Target, a bacterial flavodoxin-like domain-containing protein: MDKKILVVYGSKKGSTAEIAEKIGDTLRRKGSSVDVMDAGTVHDLTPYEKIIIGSSVYMGLWHKNVTRFMKKNIESLEKLPVWLFISGPTGPGNPIEQLDGRLYLDSLRPVIEKIHARNITCFGGKMDPKMLSPFEKWVMKRVDAPEGDFRNWKDIKIWAESICGES

Starting design, a 77-residue minibinder: MERERDYIVGRYRVRLTLRRNPDTGRLYLVGVEILDAATGTPADGELADVRFDDEADDEPVYDEEQLRSIARALARR

This is the structural model for those sequences.
Amino acid sequence: MDKKILVVYGSKKGSTAEIAEKIGDTLRRKGSSVDVMDAGTVHDLTPYEKIIIGSSVYMGLWHKNVTRFMKKNIESLEKLPVWLFISGPTGPGNPIEQLDGRLYLDSLRPVIEKIHARNITCFGGKMDPKMLSPFEKWVMKRVDAPEGDFRNWKDIKIWAESICGES
Amino acid sequence: MERERDYIVGRYRVRLTLRRNPDTGRLYLVGVEILDAATGTPADGELADVRFDDEADDEPVYDEEQLRSIARALARR
Repeated sequence: MDKKILVVYGSKKGSTAEIAEKIGDTLRRKGSSVDVMDAGTVHDLTPYEKIIIGSSVYMGLWHKNVTRFMKKNIESLEKLPVWLFISGPTGPGNPIEQLDGRLYLDSLRPVIEKIHARNITCFGGKMDPKMLSPFEKWVMKRVDAPEGDFRNWKDIKIWAESICGES
Repeated sequence: MERERDYIVGRYRVRLTLRRNPDTGRLYLVGVEILDAATGTPADGELADVRFDDEADDEPVYDEEQLRSIARALARR
């Protein structure tokens, strides 16, 4: 039986979910069988041969459903090829530089290291003021964050294609 | 019931005010003050006390490391 690829995500405003769907679509166009699923809904990893895990990031914090999923499934994930991405920065330029290379908090380090991810990367996020809570609006105003869509879809596609080249 | 947590980030004292949802037990952020650590007054250009009613945040789970990360992010201008 041919095993599938799983793209599992945690998304607060839908932006990261759209990235996960684009990755899934890219992998499918390359011939893979792919499920794209919210982290809170995934309970069984046995159908999958490759795992891609994506999380929104806000103020250094990953989405809770993603961290729960990784911790709950750590023994299975340790034995599978895993790729990680986050999405959040809404400034110009390189998203990783906007985070000063800090992709996750120290408390998550034991989990990330045990997974032995093949790659971890960061994509830009989307900021739509109409979707923000009063607190989020205040934060965005305070840091003078530009509104708009800062997701580089070409980079996302290229990253997904690189996963197809791995075995 | 509200709880405050203070973090020194450089020259700033970032004060986070948290409220516990009585039905779920979850903590959510309801206030922020950004103060000059040396003078104890609002930092240049900051409001004295910024309050929110952010019941839409669906997963406000905060440990100490997360609160410090929030404070660090808020202290940058």

The site on the target combined a helical stretch bearing Pro134, Phe135, Trp138, Val139, Lys141, Arg142 and Val143 with loop residues Tyr58, Met59, Leu61 and Leu105. The starting binder met it mainly with its third and fourth strands and its helix. None of these binders was made or assayed, so all structures and binding effects are predictions.

The first variant carried E46H, at a binder loop glutamate that formed a salt bridge with target Arg142. Predicted affinity was essentially unchanged, and the edit was not kept. His46 made no lasting contact, while binder Arg76 gained a salt bridge with target Asp100. The original bridge may have been dispensable, or the new one may have compensated.

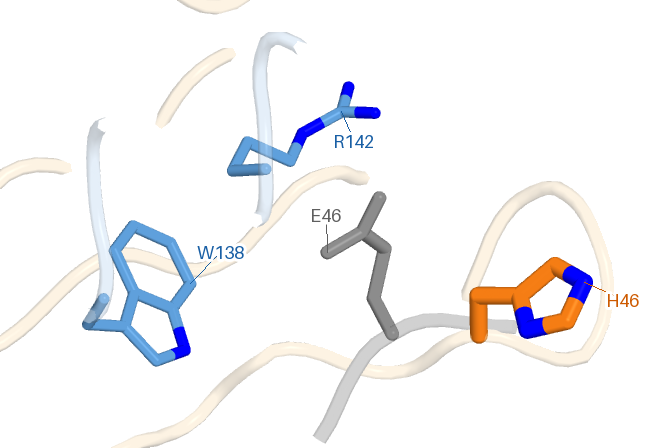
E46H beside target Trp138 and Arg142, with the old side chain gray, the new one orange and target residues blue. These views use one predicted model apiece and draw its polar contacts as dashes; a bond that most other predictions lack is treated as absent in the text.

F52I and E65H came together. Binder Phe52 had rested against target Pro134, Phe135 and Trp138, while Glu65 in the binder helix touched target Leu105 and hydrogen-bonded to Asp106 and Ser107. This variant was predicted to bind worse. It could not be placed reliably on the target, and the loss of either the aromatic ring or the hydrogen-bonding carboxylate could have been responsible.

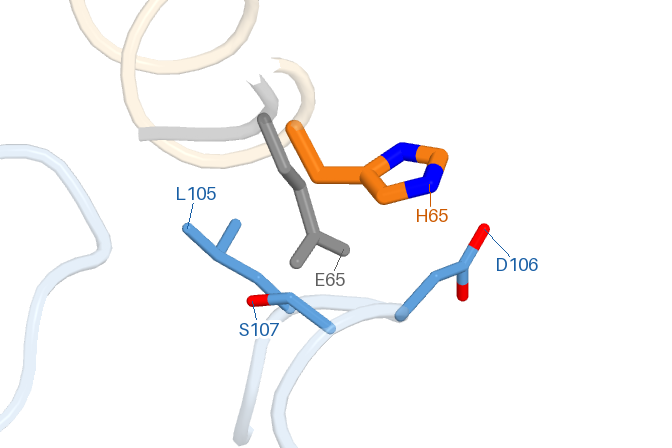
E65H with target Leu105, Asp106 and Ser107.

E65Q altered the same hydrogen-bonding glutamate, alongside A75L at a binder helix alanine that only grazed target Arg142. Predicted affinity decreased. No dependable binding geometry emerged. Both variants that replaced Glu65 fared worse, hinting that its carboxylate mattered, but neither isolated it.

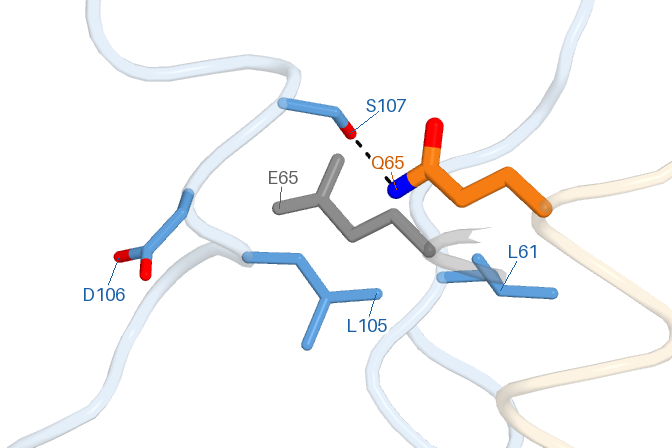
E65Q with target Leu61, Leu105, Asp106 and Ser107.

E46D shortened the binder glutamate bridged to target Arg142, and R76W replaced a helix arginine that brushed target Arg142 and Val143. The pair was expected to reduce affinity. The modelled complex was uncertain. Since position 46 had tolerated histidine, the bulky tryptophan was a plausible cause, though aspartate could not be excluded.

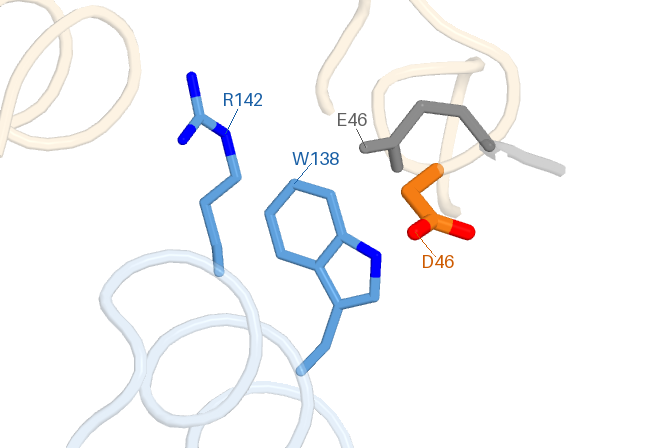
E46D near target Trp138 and Arg142.

V50I enlarged a fourth-strand valine lying against target Trp138, while A75E put a charge on the binder alanine near target Arg142. Binding was predicted to be worse. Without a trustworthy placement, the contacts offered no explanation.

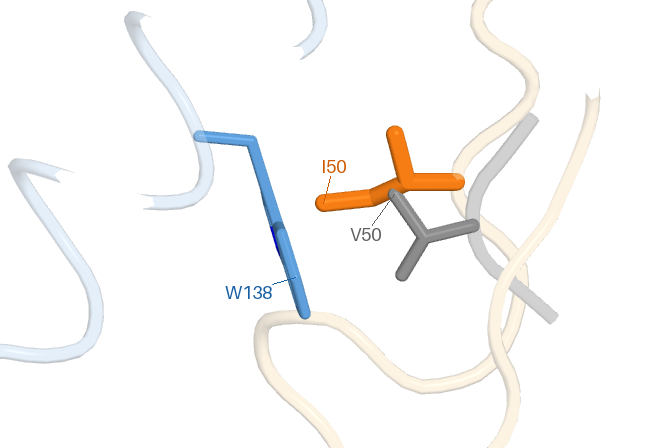
V50I near target Trp138, with the variant overlaid on the earlier design's pose.

L74Y and R77W changed the binder's C-terminal end. Its Leu74 had nestled against target Trp138 and Val139, with a backbone hydrogen bond to Arg142, and its Arg77 sat near the like charge of that same target arginine. Predicted affinity fell, leaving the starting design in place. The variant had no reliable pose; the larger rings may have fitted poorly, outweighing any relief of repulsion.

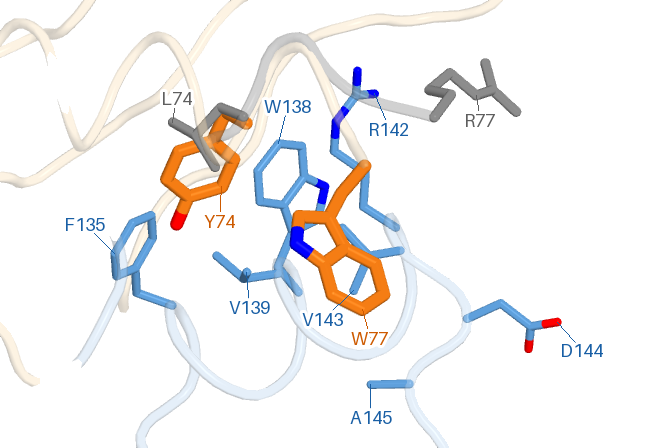
L74Y and R77W overlaid on the earlier design's pose, with target Phe135, Trp138, Val139, Arg142, Val143, Asp144 and Ala145.

D49R reversed the charge of a fourth-strand binder aspartate that had no persistent target contact. Predicted affinity increased greatly, and this became the best design so far. Arg49 itself only skimmed target Trp138, but nearby contacts shifted. Binder Asp44 took over from Glu46 in bridging to target Arg142, binder Leu47 settled against target Lys141 and Arg142, and binder Phe52 left target Pro134 and Trp138. The benefit was probably indirect, perhaps through repositioning of the loop before the strand.

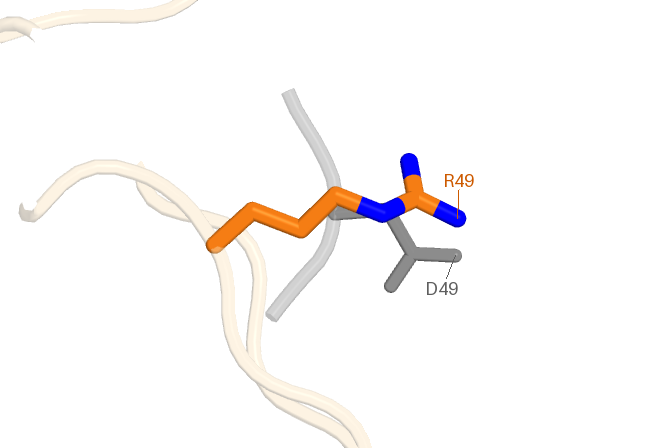
D49R, with no target residue close enough to be drawn.

On that background, Y12Q replaced a second-strand tyrosine that lightly touched target Arg142, and R49L replaced the new arginine at the edge of target Trp138. The variant was predicted to bind far worse. Gln12 kept its light touch and Leu49 had no steady partner, while binder Leu47 lost its packing and binder Arg76 lost a bridge to target Asp100. This fitted the idea that Arg49 supported the loop, although Y12Q may have contributed.

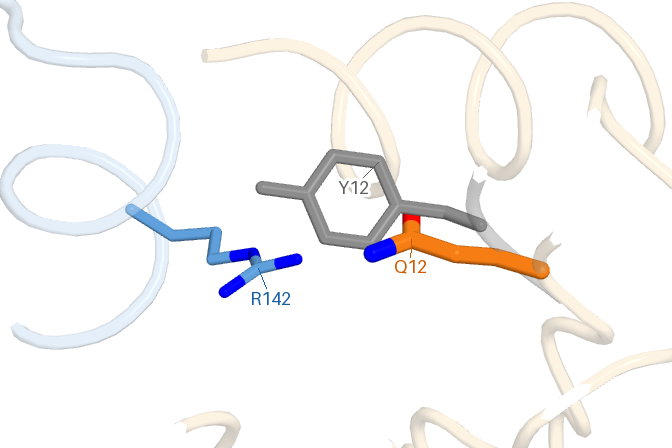
Y12Q beside target Arg142.

D44A removed the binder carboxylate paired with target Arg142, and L74F enlarged the leucine that now lay against target Met59, Trp138 and Val139. Together they were expected to reduce affinity sharply. No convincing complex was obtained. The missing salt bridge, crowding by the ring, or both could have accounted for it.

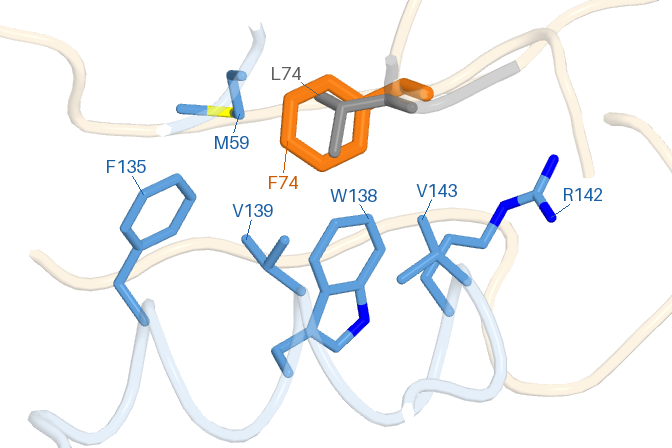
L74F among target Met59, Phe135, Trp138, Val139, Arg142 and Val143.

L47W and R77W introduced tryptophans on the binder's loops. Leu47 had leaned on target Lys141 and Arg142, and binder Arg77 by now touched Arg142 and hydrogen-bonded to its backbone. A large decrease in predicted affinity followed. Binder Trp47 reached target Trp138 and Lys141, whereas Trp77 held no stable contact. Both positions had let go of target Arg142, a likely reason for the decline.

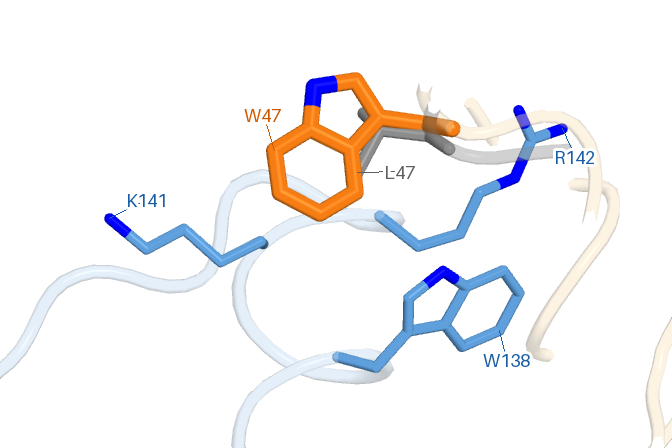
L47W with target Trp138, Lys141 and Arg142.

L74E, made alone, changed the binder leucine seated among target Met59, Trp138 and Val139. Predicted affinity dropped steeply. The variant could not be positioned with confidence, probably because a carboxylate is costly to bury among nonpolar side chains.

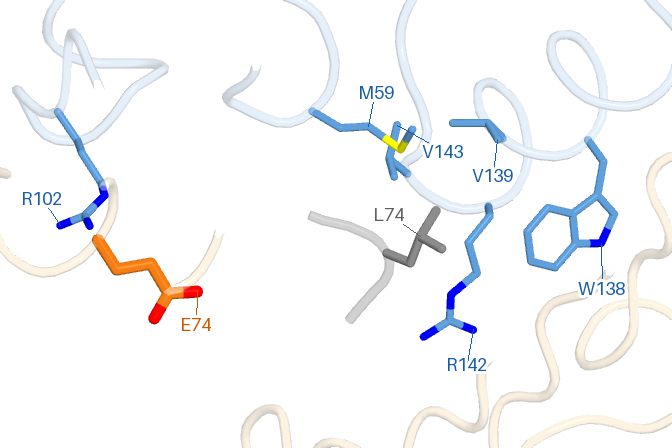
L74E overlaid on the earlier design's pose, with target Met59, Arg102, Trp138, Val139, Arg142 and Val143.

E46W replaced the binder loop glutamate, which at this stage only grazed target Trp138. It was predicted to bind worse than the D49R design. Trp46 found no steady partner, the bridge from binder Arg76 to target Asp100 disappeared, and binder Arg77 lost its hydrogen bond to target Arg142. The large ring may have disturbed the binder's seating while adding nothing itself.

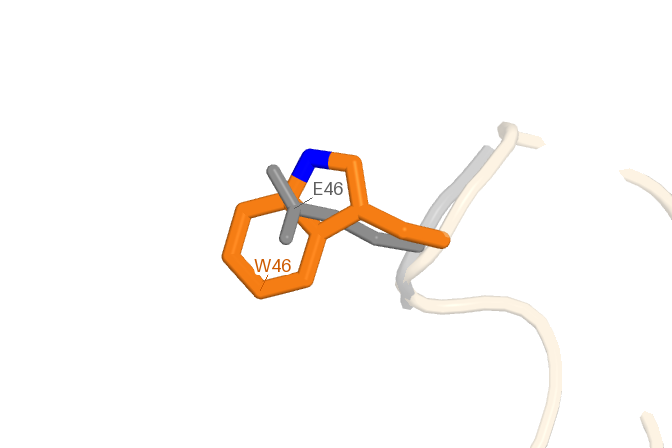
E46W, with no target residue near enough to be shown.

D58A and Y62E both fell in the loop before the binder helix, where Asp58 had no regular target contact and Tyr62 rested on target Leu61. The pair was expected to enhance affinity and joined D49R in the best design so far. Binder Glu62 formed a salt bridge with target Arg68, and binder Ala58 brushed target Phe135. Binder Asp57 gained a backbone-to-backbone hydrogen bond with that phenylalanine, and both it and binder Phe52 met target Pro134, though some contacts elsewhere were lost. A closer loop fit may have helped, but neither edit could be credited alone.

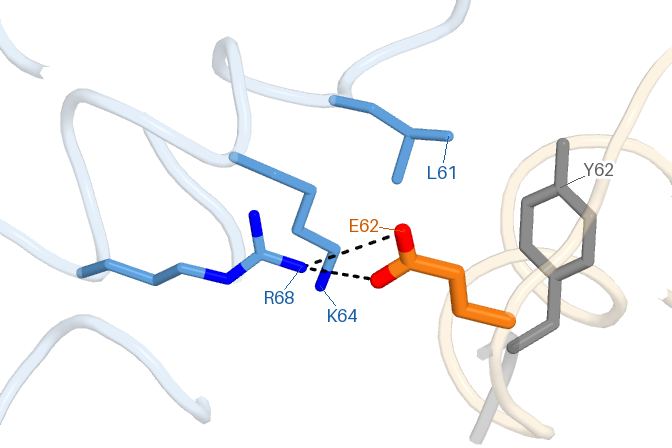
Y62E with target Leu61, Lys64 and Arg68.

S69A and A73L lay a turn apart on the binder helix. Ser69 had hydrogen-bonded to the backbone of target Met59 and touched target Leu61, while Ala73 contacted the same methionine. Predicted affinity increased, and both edits were carried forward. Ala69 stayed against target Leu61, and Leu73 spanned target Met59 and Val143. Binder Glu59 traded a bridge with target Lys12 for a hydrogen bond to target Tyr58, and binder Glu62 lost its bridge. Added nonpolar burial plausibly outweighed the lost polar contacts.

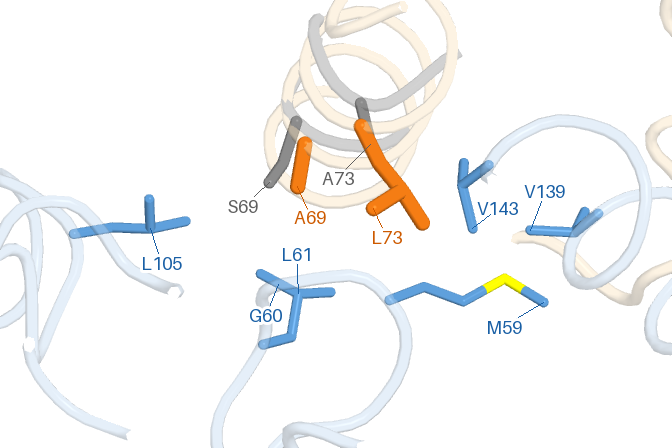
S69A and A73L with target Met59, Gly60, Leu61, Leu105, Val139 and Val143.

E59M replaced the binder glutamate that hydrogen-bonded to target Tyr58, touched Phe135 and sat near the like-charged Glu136. The variant was predicted to bind worse and was set aside. The new methionine lay against target Met59 and Phe135, and target Lys64 switched its salt bridge from binder Asp63 to Glu62. Losing the bond to the tyrosine apparently cost more than the new packing returned.

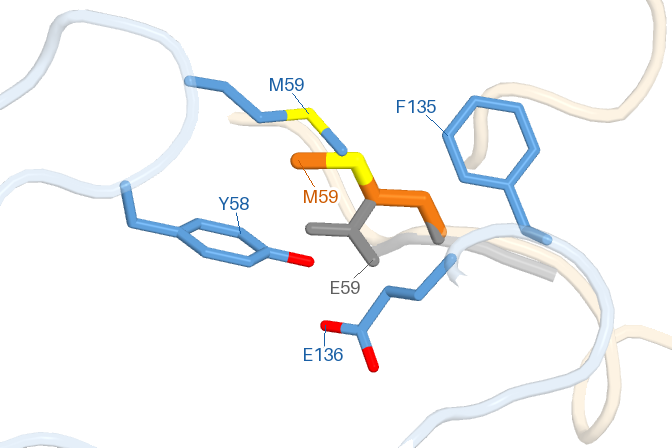
Binder edit E59M with target Tyr58, Met59, Phe135 and Glu136.

The best design overall carried D49R, D58A, Y62E, S69A and A73L and was predicted to bind far better than the start, with a confidently modelled interface: MERERDYIVGRYRVRLTLRRNPDTGRLYLVGVEILDAATGTPADGELARVRFDDEADAEPVEDEEQLRAIARLLARR

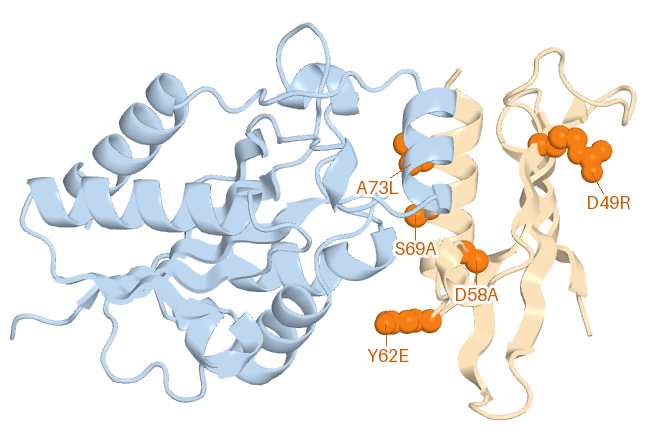
The final complex, with the target pale blue, the binder pale orange and side chains that differ from the start as orange spheres.

For this target, the predictions favored nonpolar cover over its exposed hydrophobic residues. Binder Leu29, Val32, Val50 and Phe52 covered target Phe135 and Trp138, while binder Ala69, Ile70, Leu73 and Leu74 covered target Met59, Leu61, Val139 and Val143. Around this core, they favored holding target Arg142 with binder Leu47 and Arg77, and keeping binder Glu59 and Glu65 as hydrogen-bond partners for target Tyr58 and Ser107. Arginine at binder position 49 was strongly favored despite little direct contact, and Ala58 with Glu62 helped as a pair. The predictions argued against a carboxylate at binder position 74, methionine at 59 and tryptophan at 46. Aromatic replacements at 47, 74, 76 and 77 also fared poorly, although each was seen only alongside another edit.